# Mutating a nanobody against a bacterial DUF5615 protein

The target is a bacterial DUF5615 domain-containing protein.

Target sequence: MRFLIDAQLPIRLARLLREFGYDTIHTRELPAQNKTPDSTINLISLQDKRIVITKDSDFVNSFLASQKPYKLLLISTGNIKNSDLEALFVANLGAMVKLLDQHSYIEVSRDSITVHC

Starting nanobody, numbered sequentially along the chain: QVQLQESGGGLVQPGGSLRLSCAASGFTFSDSIMNWVRQAPGEGREWVSSILAGGDKTYYADSVKGRFTIARDNVKNTLYLLMDSLKSDDTAVYYCARQNPGTGSVDNPDTSWGQGTQVTVSS

Every structure and binding outcome here is a computed prediction, not a measurement.

1. Is mutating the nanobody's Asn100 to Ile harmful or helpful to the complex? Helpful, the model predicts, so this design becomes the reference, the best so far and the base for further mutations. Neither side chain at this CDR3 loop position makes a steady contact with the target, so the contacts do not explain the gain.

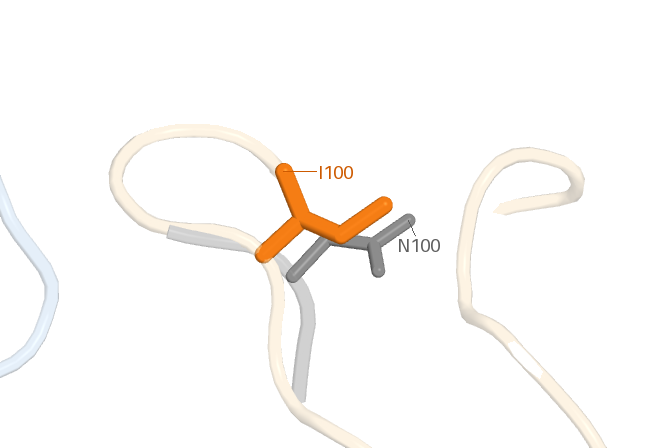
Asn100 to Ile, with the old side chain gray and the new one orange; target residues, blue in these close-ups, are too distant to appear here. Here and below, any dashes link polar atoms that lie close in one sampled model; a bond that most other predictions lack is treated as absent in the text.

2. Is binding gained or reduced with Ser105 to Gly? Predicted binding is gained, and Gly105 joins the reference. In CDR3, serine rests against target Gly94, whereas glycine only grazes target Leu93 and Gly94. Dropping the side chain may let the loop settle more comfortably beside this helix.

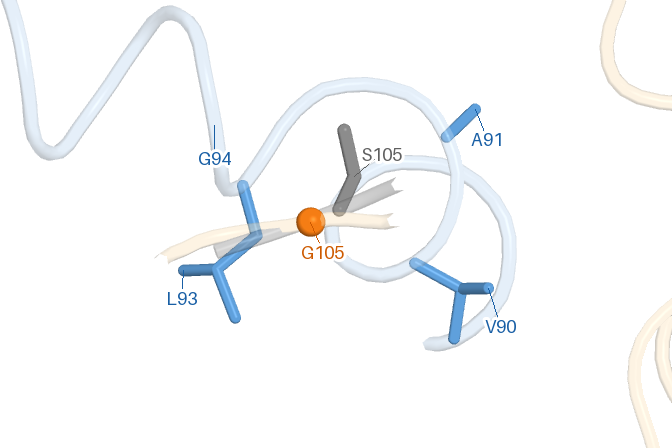
Ser105 to Gly, beside target Val90, Ala91, Leu93 and Gly94.

3. Suppose Ser50 to Phe and Gly102 to Trp are both present: is the nanobody a poorer binder? Yes, a far poorer one in the prediction. In the reference, Ser50 of CDR2 brushes target Val90, and Gly102 of CDR3 forms a backbone-to-backbone hydrogen bond with target Phe20. The mutant cannot be placed confidently on the target. Either large ring could be crowding a space suited to a small residue.

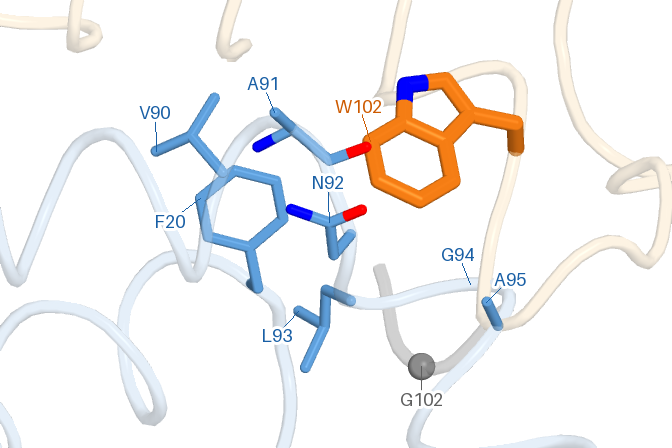
Gly102 to Trp, overlaid on the reference pose near target Phe20 and Val90 through Ala95.

4. Is binding preserved, improved or reduced following Gln99 to Trp and Pro101 to Gln? Greatly reduced, as modelled. Trp99 keeps the contact with target Phe20 and adds Leu93, while Gln101 presses on target Gly21, which proline only brushes. However, nanobody Ile33 loses target Glu19, and nanobody Gly104 loses its hydrogen bond to target Tyr22. The new CDR3 contacts seem to come at the expense of the surrounding fit.

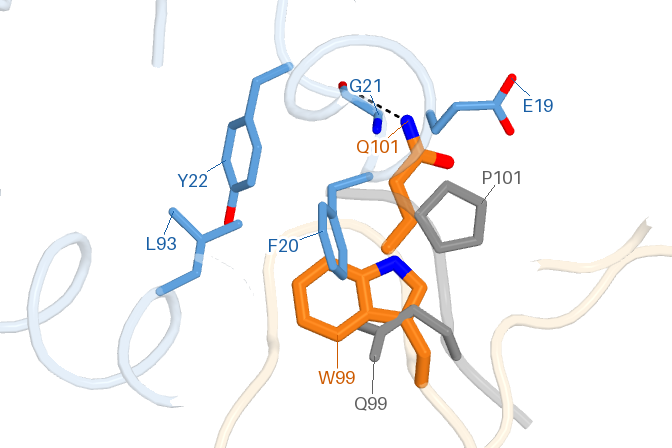
Gln99 to Trp and Pro101 to Gln, with target Glu19 through Tyr22.

5. Does Leu52 to Asp harm or help the complex? It is predicted to do great harm. This CDR2 leucine lightly touches target Leu16 and Glu19, and aspartate puts a negative charge near that glutamate. Repulsion probably adds to the cost of removing a hydrophobic side chain. Nanobody Tyr59 also loses its hydrogen bond to target Glu86 and its contact with Ala87.

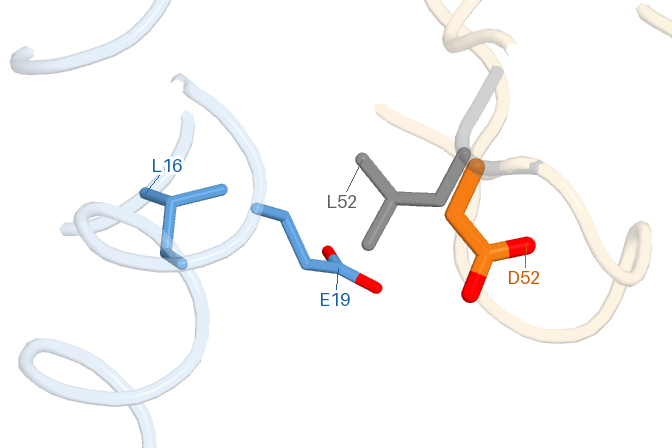
Leu52 to Asp, beside target Leu16 and Glu19.

6. Is binding gained or reduced with Gln99 to Leu and Thr103 to Trp? Computed binding is sharply reduced. In the reference CDR3, Gln99 lies against target Phe20 and Thr103 skims target Tyr22. The mutant has no reliable binding position, so its contacts cannot tell us which mutation is responsible.

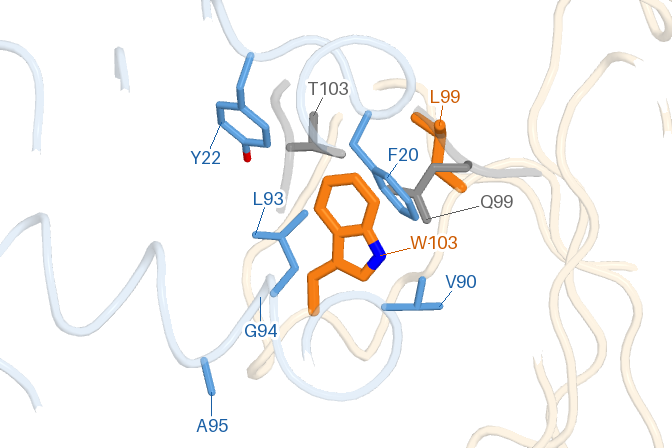
Gln99 to Leu and Thr103 to Trp, overlaid on the reference pose near target Phe20, Tyr22 and Leu93.

7. Suppose the nanobody carries Tyr59 to Asp and Gly104 to Tyr: does it bind more poorly? Yes, much more poorly, according to the model, which finds no convincing complex. Tyr59 in CDR2 lies across target Leu16, Glu86, Ala87 and Val90 and hydrogen-bonds to Glu86, while the Gly104 backbone bonds to target Tyr22. Aspartate would replace a broad ring with a charge that repels Glu86, and tyrosine may distort CDR3. Either could account for the loss.

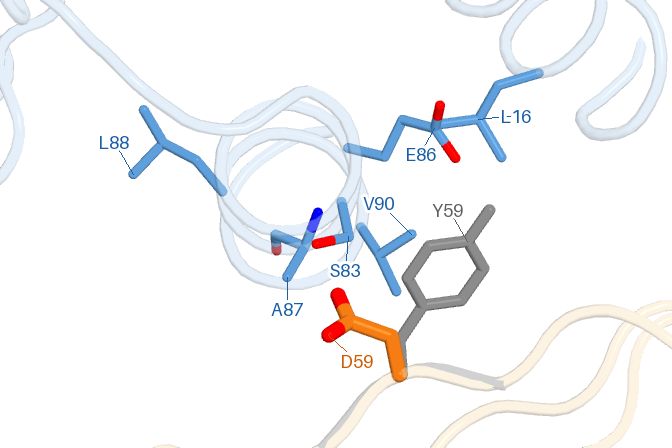
Tyr59 to Asp, overlaid on the reference pose near target Leu16, Glu86, Ala87 and Val90.

8. Is binding preserved, improved or reduced following Leu52 to His? Heavily reduced in the prediction. Leucine's light contacts with target Leu16 and Glu19 give way to an uncertain placement of the whole nanobody. Since histidine and aspartate both fare badly, the site probably prefers a nonpolar side chain, and charge repulsion is not the whole story.

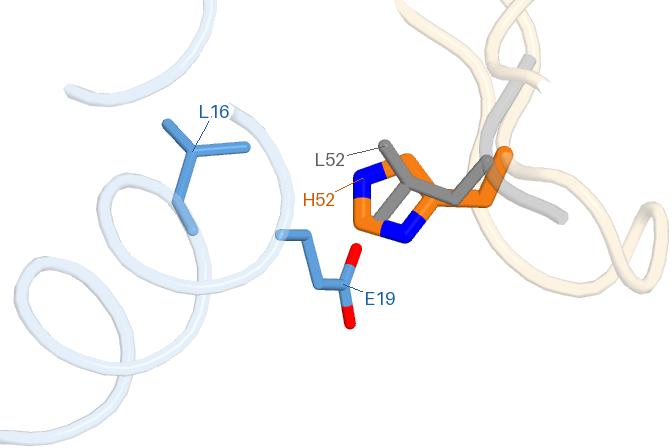
Leu52 to His, beside target Leu16 and Glu19.

9. Is Ile33 to Tyr harmful or helpful to the complex? Very harmful, as computed. This CDR1 isoleucine nestles against target Glu19 and Phe20, and with tyrosine the model cannot settle on how the proteins meet. The longer, polar-tipped ring may not fit where a compact hydrophobic side chain does.

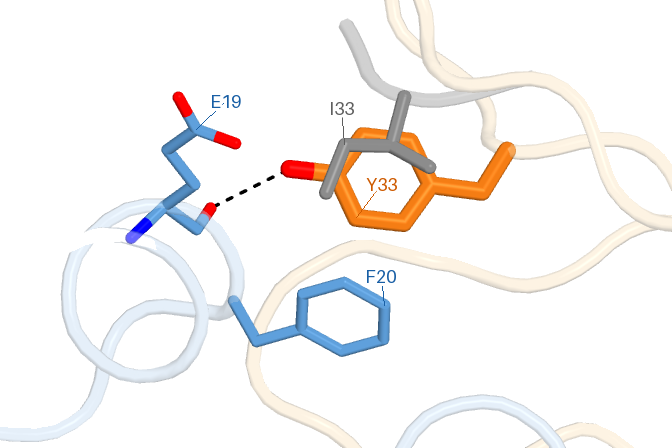
Ile33 to Tyr, beside target Glu19 and Phe20.

10. Is binding gained or reduced with Thr103 to Gly and Asp107 to Gly? Predicted binding is reduced. Position 103 grazes target Tyr22 with or without its side chain. Asp107 lightly touches target Gly94 and Ala95, whereas Gly107 holds no steady contact. That loss, or a floppier CDR3, could explain the drop.

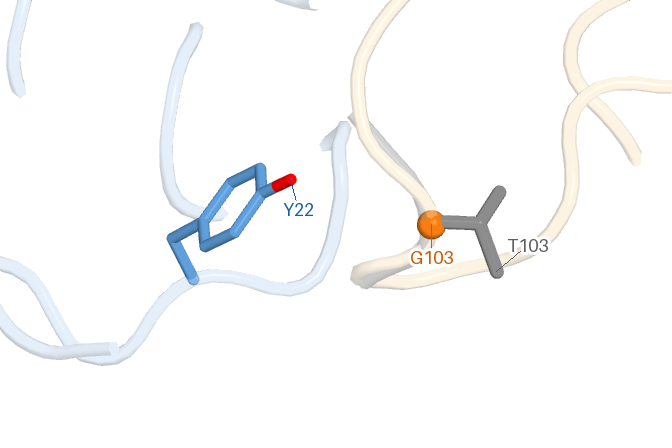
Thr103 to Gly, beside target Tyr22.

11. Suppose Gln99 to Thr and Thr103 to His are present: is this a poorer binder? No, it is predicted to be a better one, and both mutations enter the reference. Thr99 still rests on target Phe20, and His103 still only skims target Tyr22. The visible change is at nanobody Asp107, which gains hydrogen bonds to the backbone of target Gly94 and Ala95. The pair may help indirectly by adjusting the shape of CDR3.

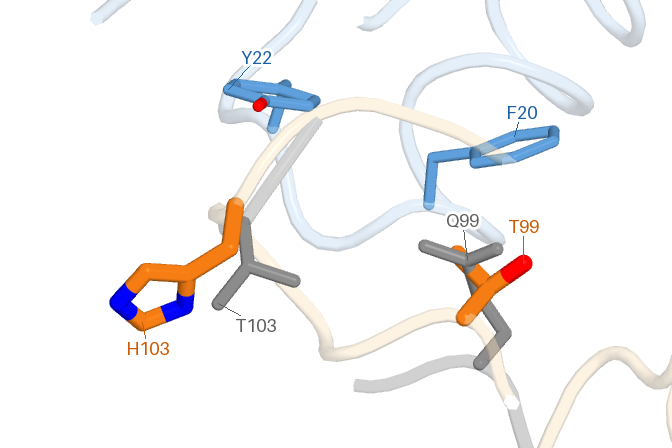
Gln99 to Thr and Thr103 to His, with target Phe20 and Tyr22.

12. Is binding preserved, improved or reduced following Tyr59 to Val and Thr99 to Tyr? Greatly reduced, the model suggests, and no dependable complex emerges. Valine cannot supply Tyr59's hydrogen bond to target Glu86 and is probably too short to span target Leu16, Ala87 and Val90. Tyrosine at 99 may also crowd target Phe20, where threonine fits. The two effects cannot be separated here.

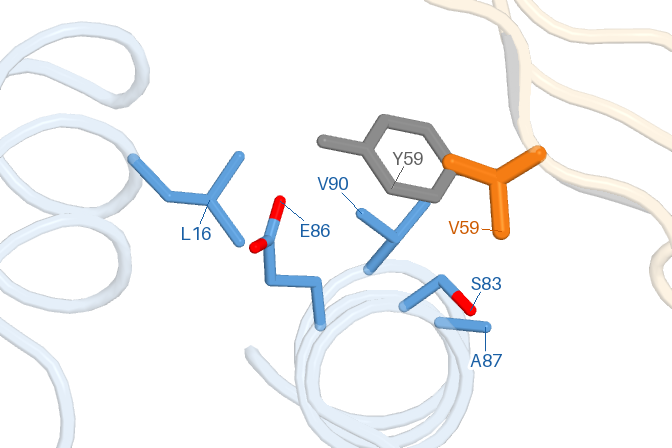
Tyr59 to Val, overlaid on the reference pose near target Leu16, Glu86, Ala87 and Val90.

13. Does Pro101 to Tyr harm or help the complex? It badly harms the modelled complex. Proline just touches target Phe20 and Gly21, whereas tyrosine leans on target Tyr22, and the nanobody shifts. Its Ile33 and Leu52 lose their packing against target Glu19 and Leu16, respectively, and its Gly104 loses the bond to Tyr22. The new aromatic contact appears to be a poor trade.

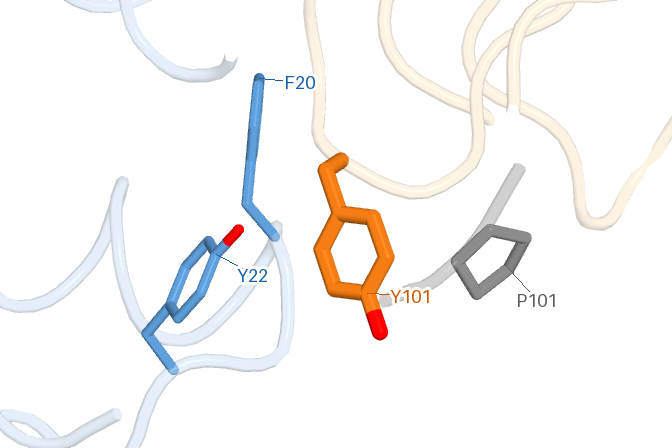
Pro101 to Tyr near target Phe20 and Tyr22, with the reference overlaid on this design's pose.

14. Is binding gained or reduced with Gly104 to Phe and Gly105 to Met? Expected binding falls steeply. Phe104 exchanges glycine's backbone bond to target Tyr22 for packing against target Val90, Leu93 and Gly94. Met105 keeps none of glycine's light contacts with target Phe20, Leu93 and Gly94. Nanobody Asp107 also loses its hold on target Gly94, and Leu52 its packing on target Leu16, suggesting that the added bulk unseats other residues.

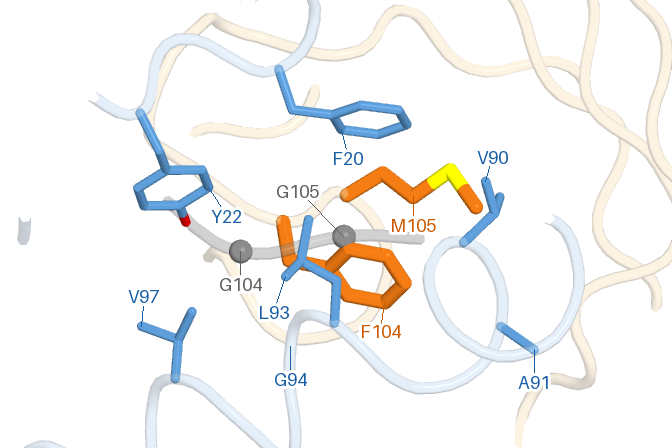
Gly104 to Phe and Gly105 to Met, with target Phe20, Tyr22, Val90, Leu93 and Gly94.

15. Suppose the nanobody carries Pro101 to Lys and Asn108 to Gly: does it bind more poorly? No, predicted binding improves, and this design becomes the reference. Lys101 lies against target Phe20, which proline only brushes, plausibly using the hydrocarbon part of its flexible chain. Further along CDR3, Gly108 just reaches target Gly94, where asparagine has no lasting contact. Either mutation, or both, may supply the gain.

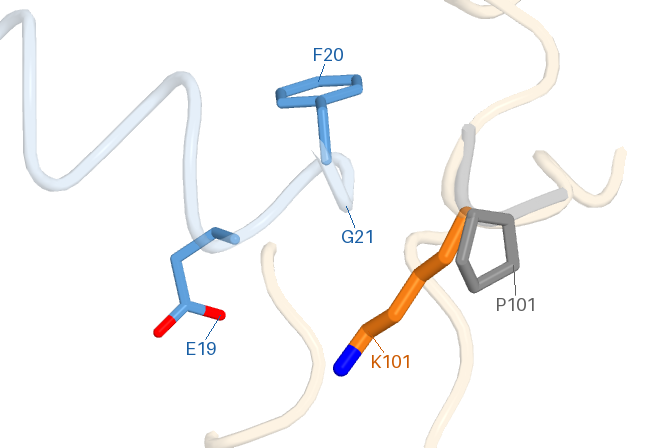
Pro101 to Lys, beside target Glu19, Phe20 and Gly21.

16. Is binding preserved, improved or reduced following Asp107 to Gly alone? Reduced, as computed. In this reference, Asp107 sits against target Asn92 and Gly94 and hydrogen-bonds to the backbone of Gly94 and Ala95. Glycine keeps none of this. A carboxylate is a good partner for exposed backbone NH groups, which likely contributes to aspartate's value here. Elsewhere, nanobody Leu52 gains packing on target Glu19, while nanobody Trp47 loses it on target Ala87.

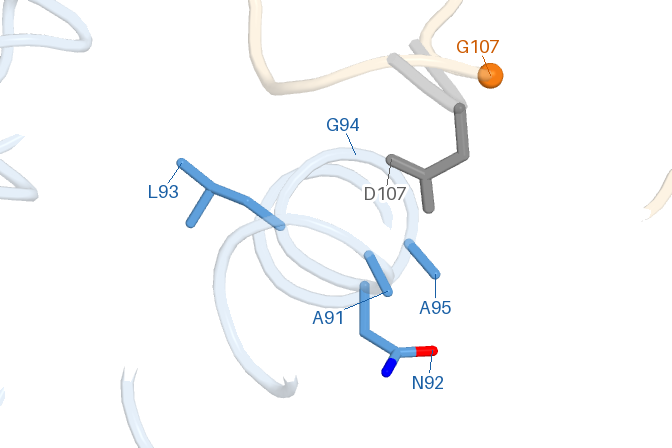
Asp107 to Gly, beside target Ala91 through Ala95.

17. Are His103 to Gly and Gly104 to Ala harmful or helpful together? Very harmful in the prediction. The backbone bond to target Tyr22 passes from position 104 to Gly103, replacing histidine's light touch, and Ala104 only grazes target Tyr22 and Gly94. Nanobody Asp107 loses its packing on target Asn92 and Gly94 and its bond to Gly94. The loop may need glycine specifically at 104, though that mutation is not tested alone.

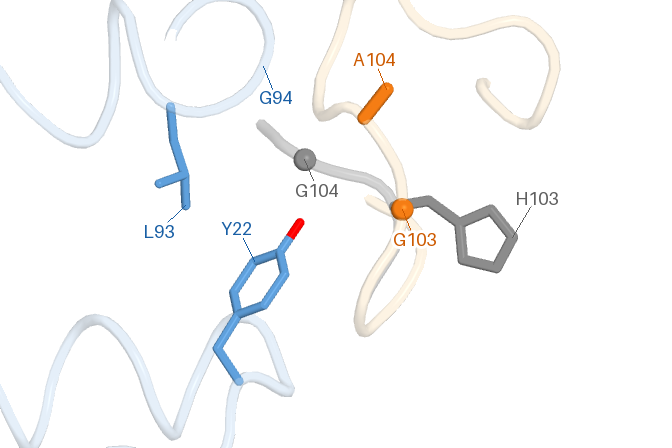
His103 to Gly and Gly104 to Ala, with target Tyr22, Leu93 and Gly94.

The best overall is design 15, which has a confidently modelled interface and is predicted to bind far better than the start. It carries Gln99 to Thr, Asn100 to Ile, Pro101 to Lys, Thr103 to His, Ser105 to Gly and Asn108 to Gly, all in CDR3.

Final sequence: QVQLQESGGGLVQPGGSLRLSCAASGFTFSDSIMNWVRQAPGEGREWVSSILAGGDKTYYADSVKGRFTIARDNVKNTLYLLMDSLKSDDTAVYYCARTIKGHGGVDGPDTSWGQGTQVTVSS

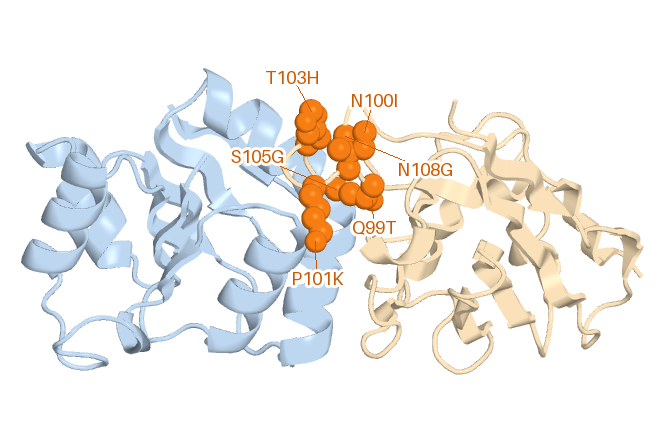
The final complex, with the target pale blue, the nanobody pale orange and side chains that differ from the start as orange spheres.

So what does this target want from a binder? The predictions favor aromatic residues against the target helix bearing Ala87 and Val90, supplied by nanobody Trp47 and Tyr59, the latter also hydrogen-bonding to target Glu86. Nearby, the nanobody's framework Lys65 forms a salt bridge with target Asp84. Aliphatic side chains suit nanobody positions 33 and 52, which meet target Phe20 and Leu16, respectively.

In CDR3, the favored design sets a small Thr99 and a flexible Lys101 against target Phe20. It keeps glycine at 102, 104 and 105, with backbone bonds from 102 to target Phe20 and Tyr22 and from 104 to Tyr22. Its Asp107 accepts hydrogen bonds from the backbone of target Gly94 and Ala95.

The predictions disfavor polar or acidic residues at nanobody position 52, tyrosine at 33 or 101, and removal of the Asp107 side chain. Replacing Tyr59 or adding large rings at 50, 99 or 102 through 104 also looks costly, though that evidence comes only from paired mutations. In these models, extra packing does not pay when it displaces the contacts already holding the loops in place.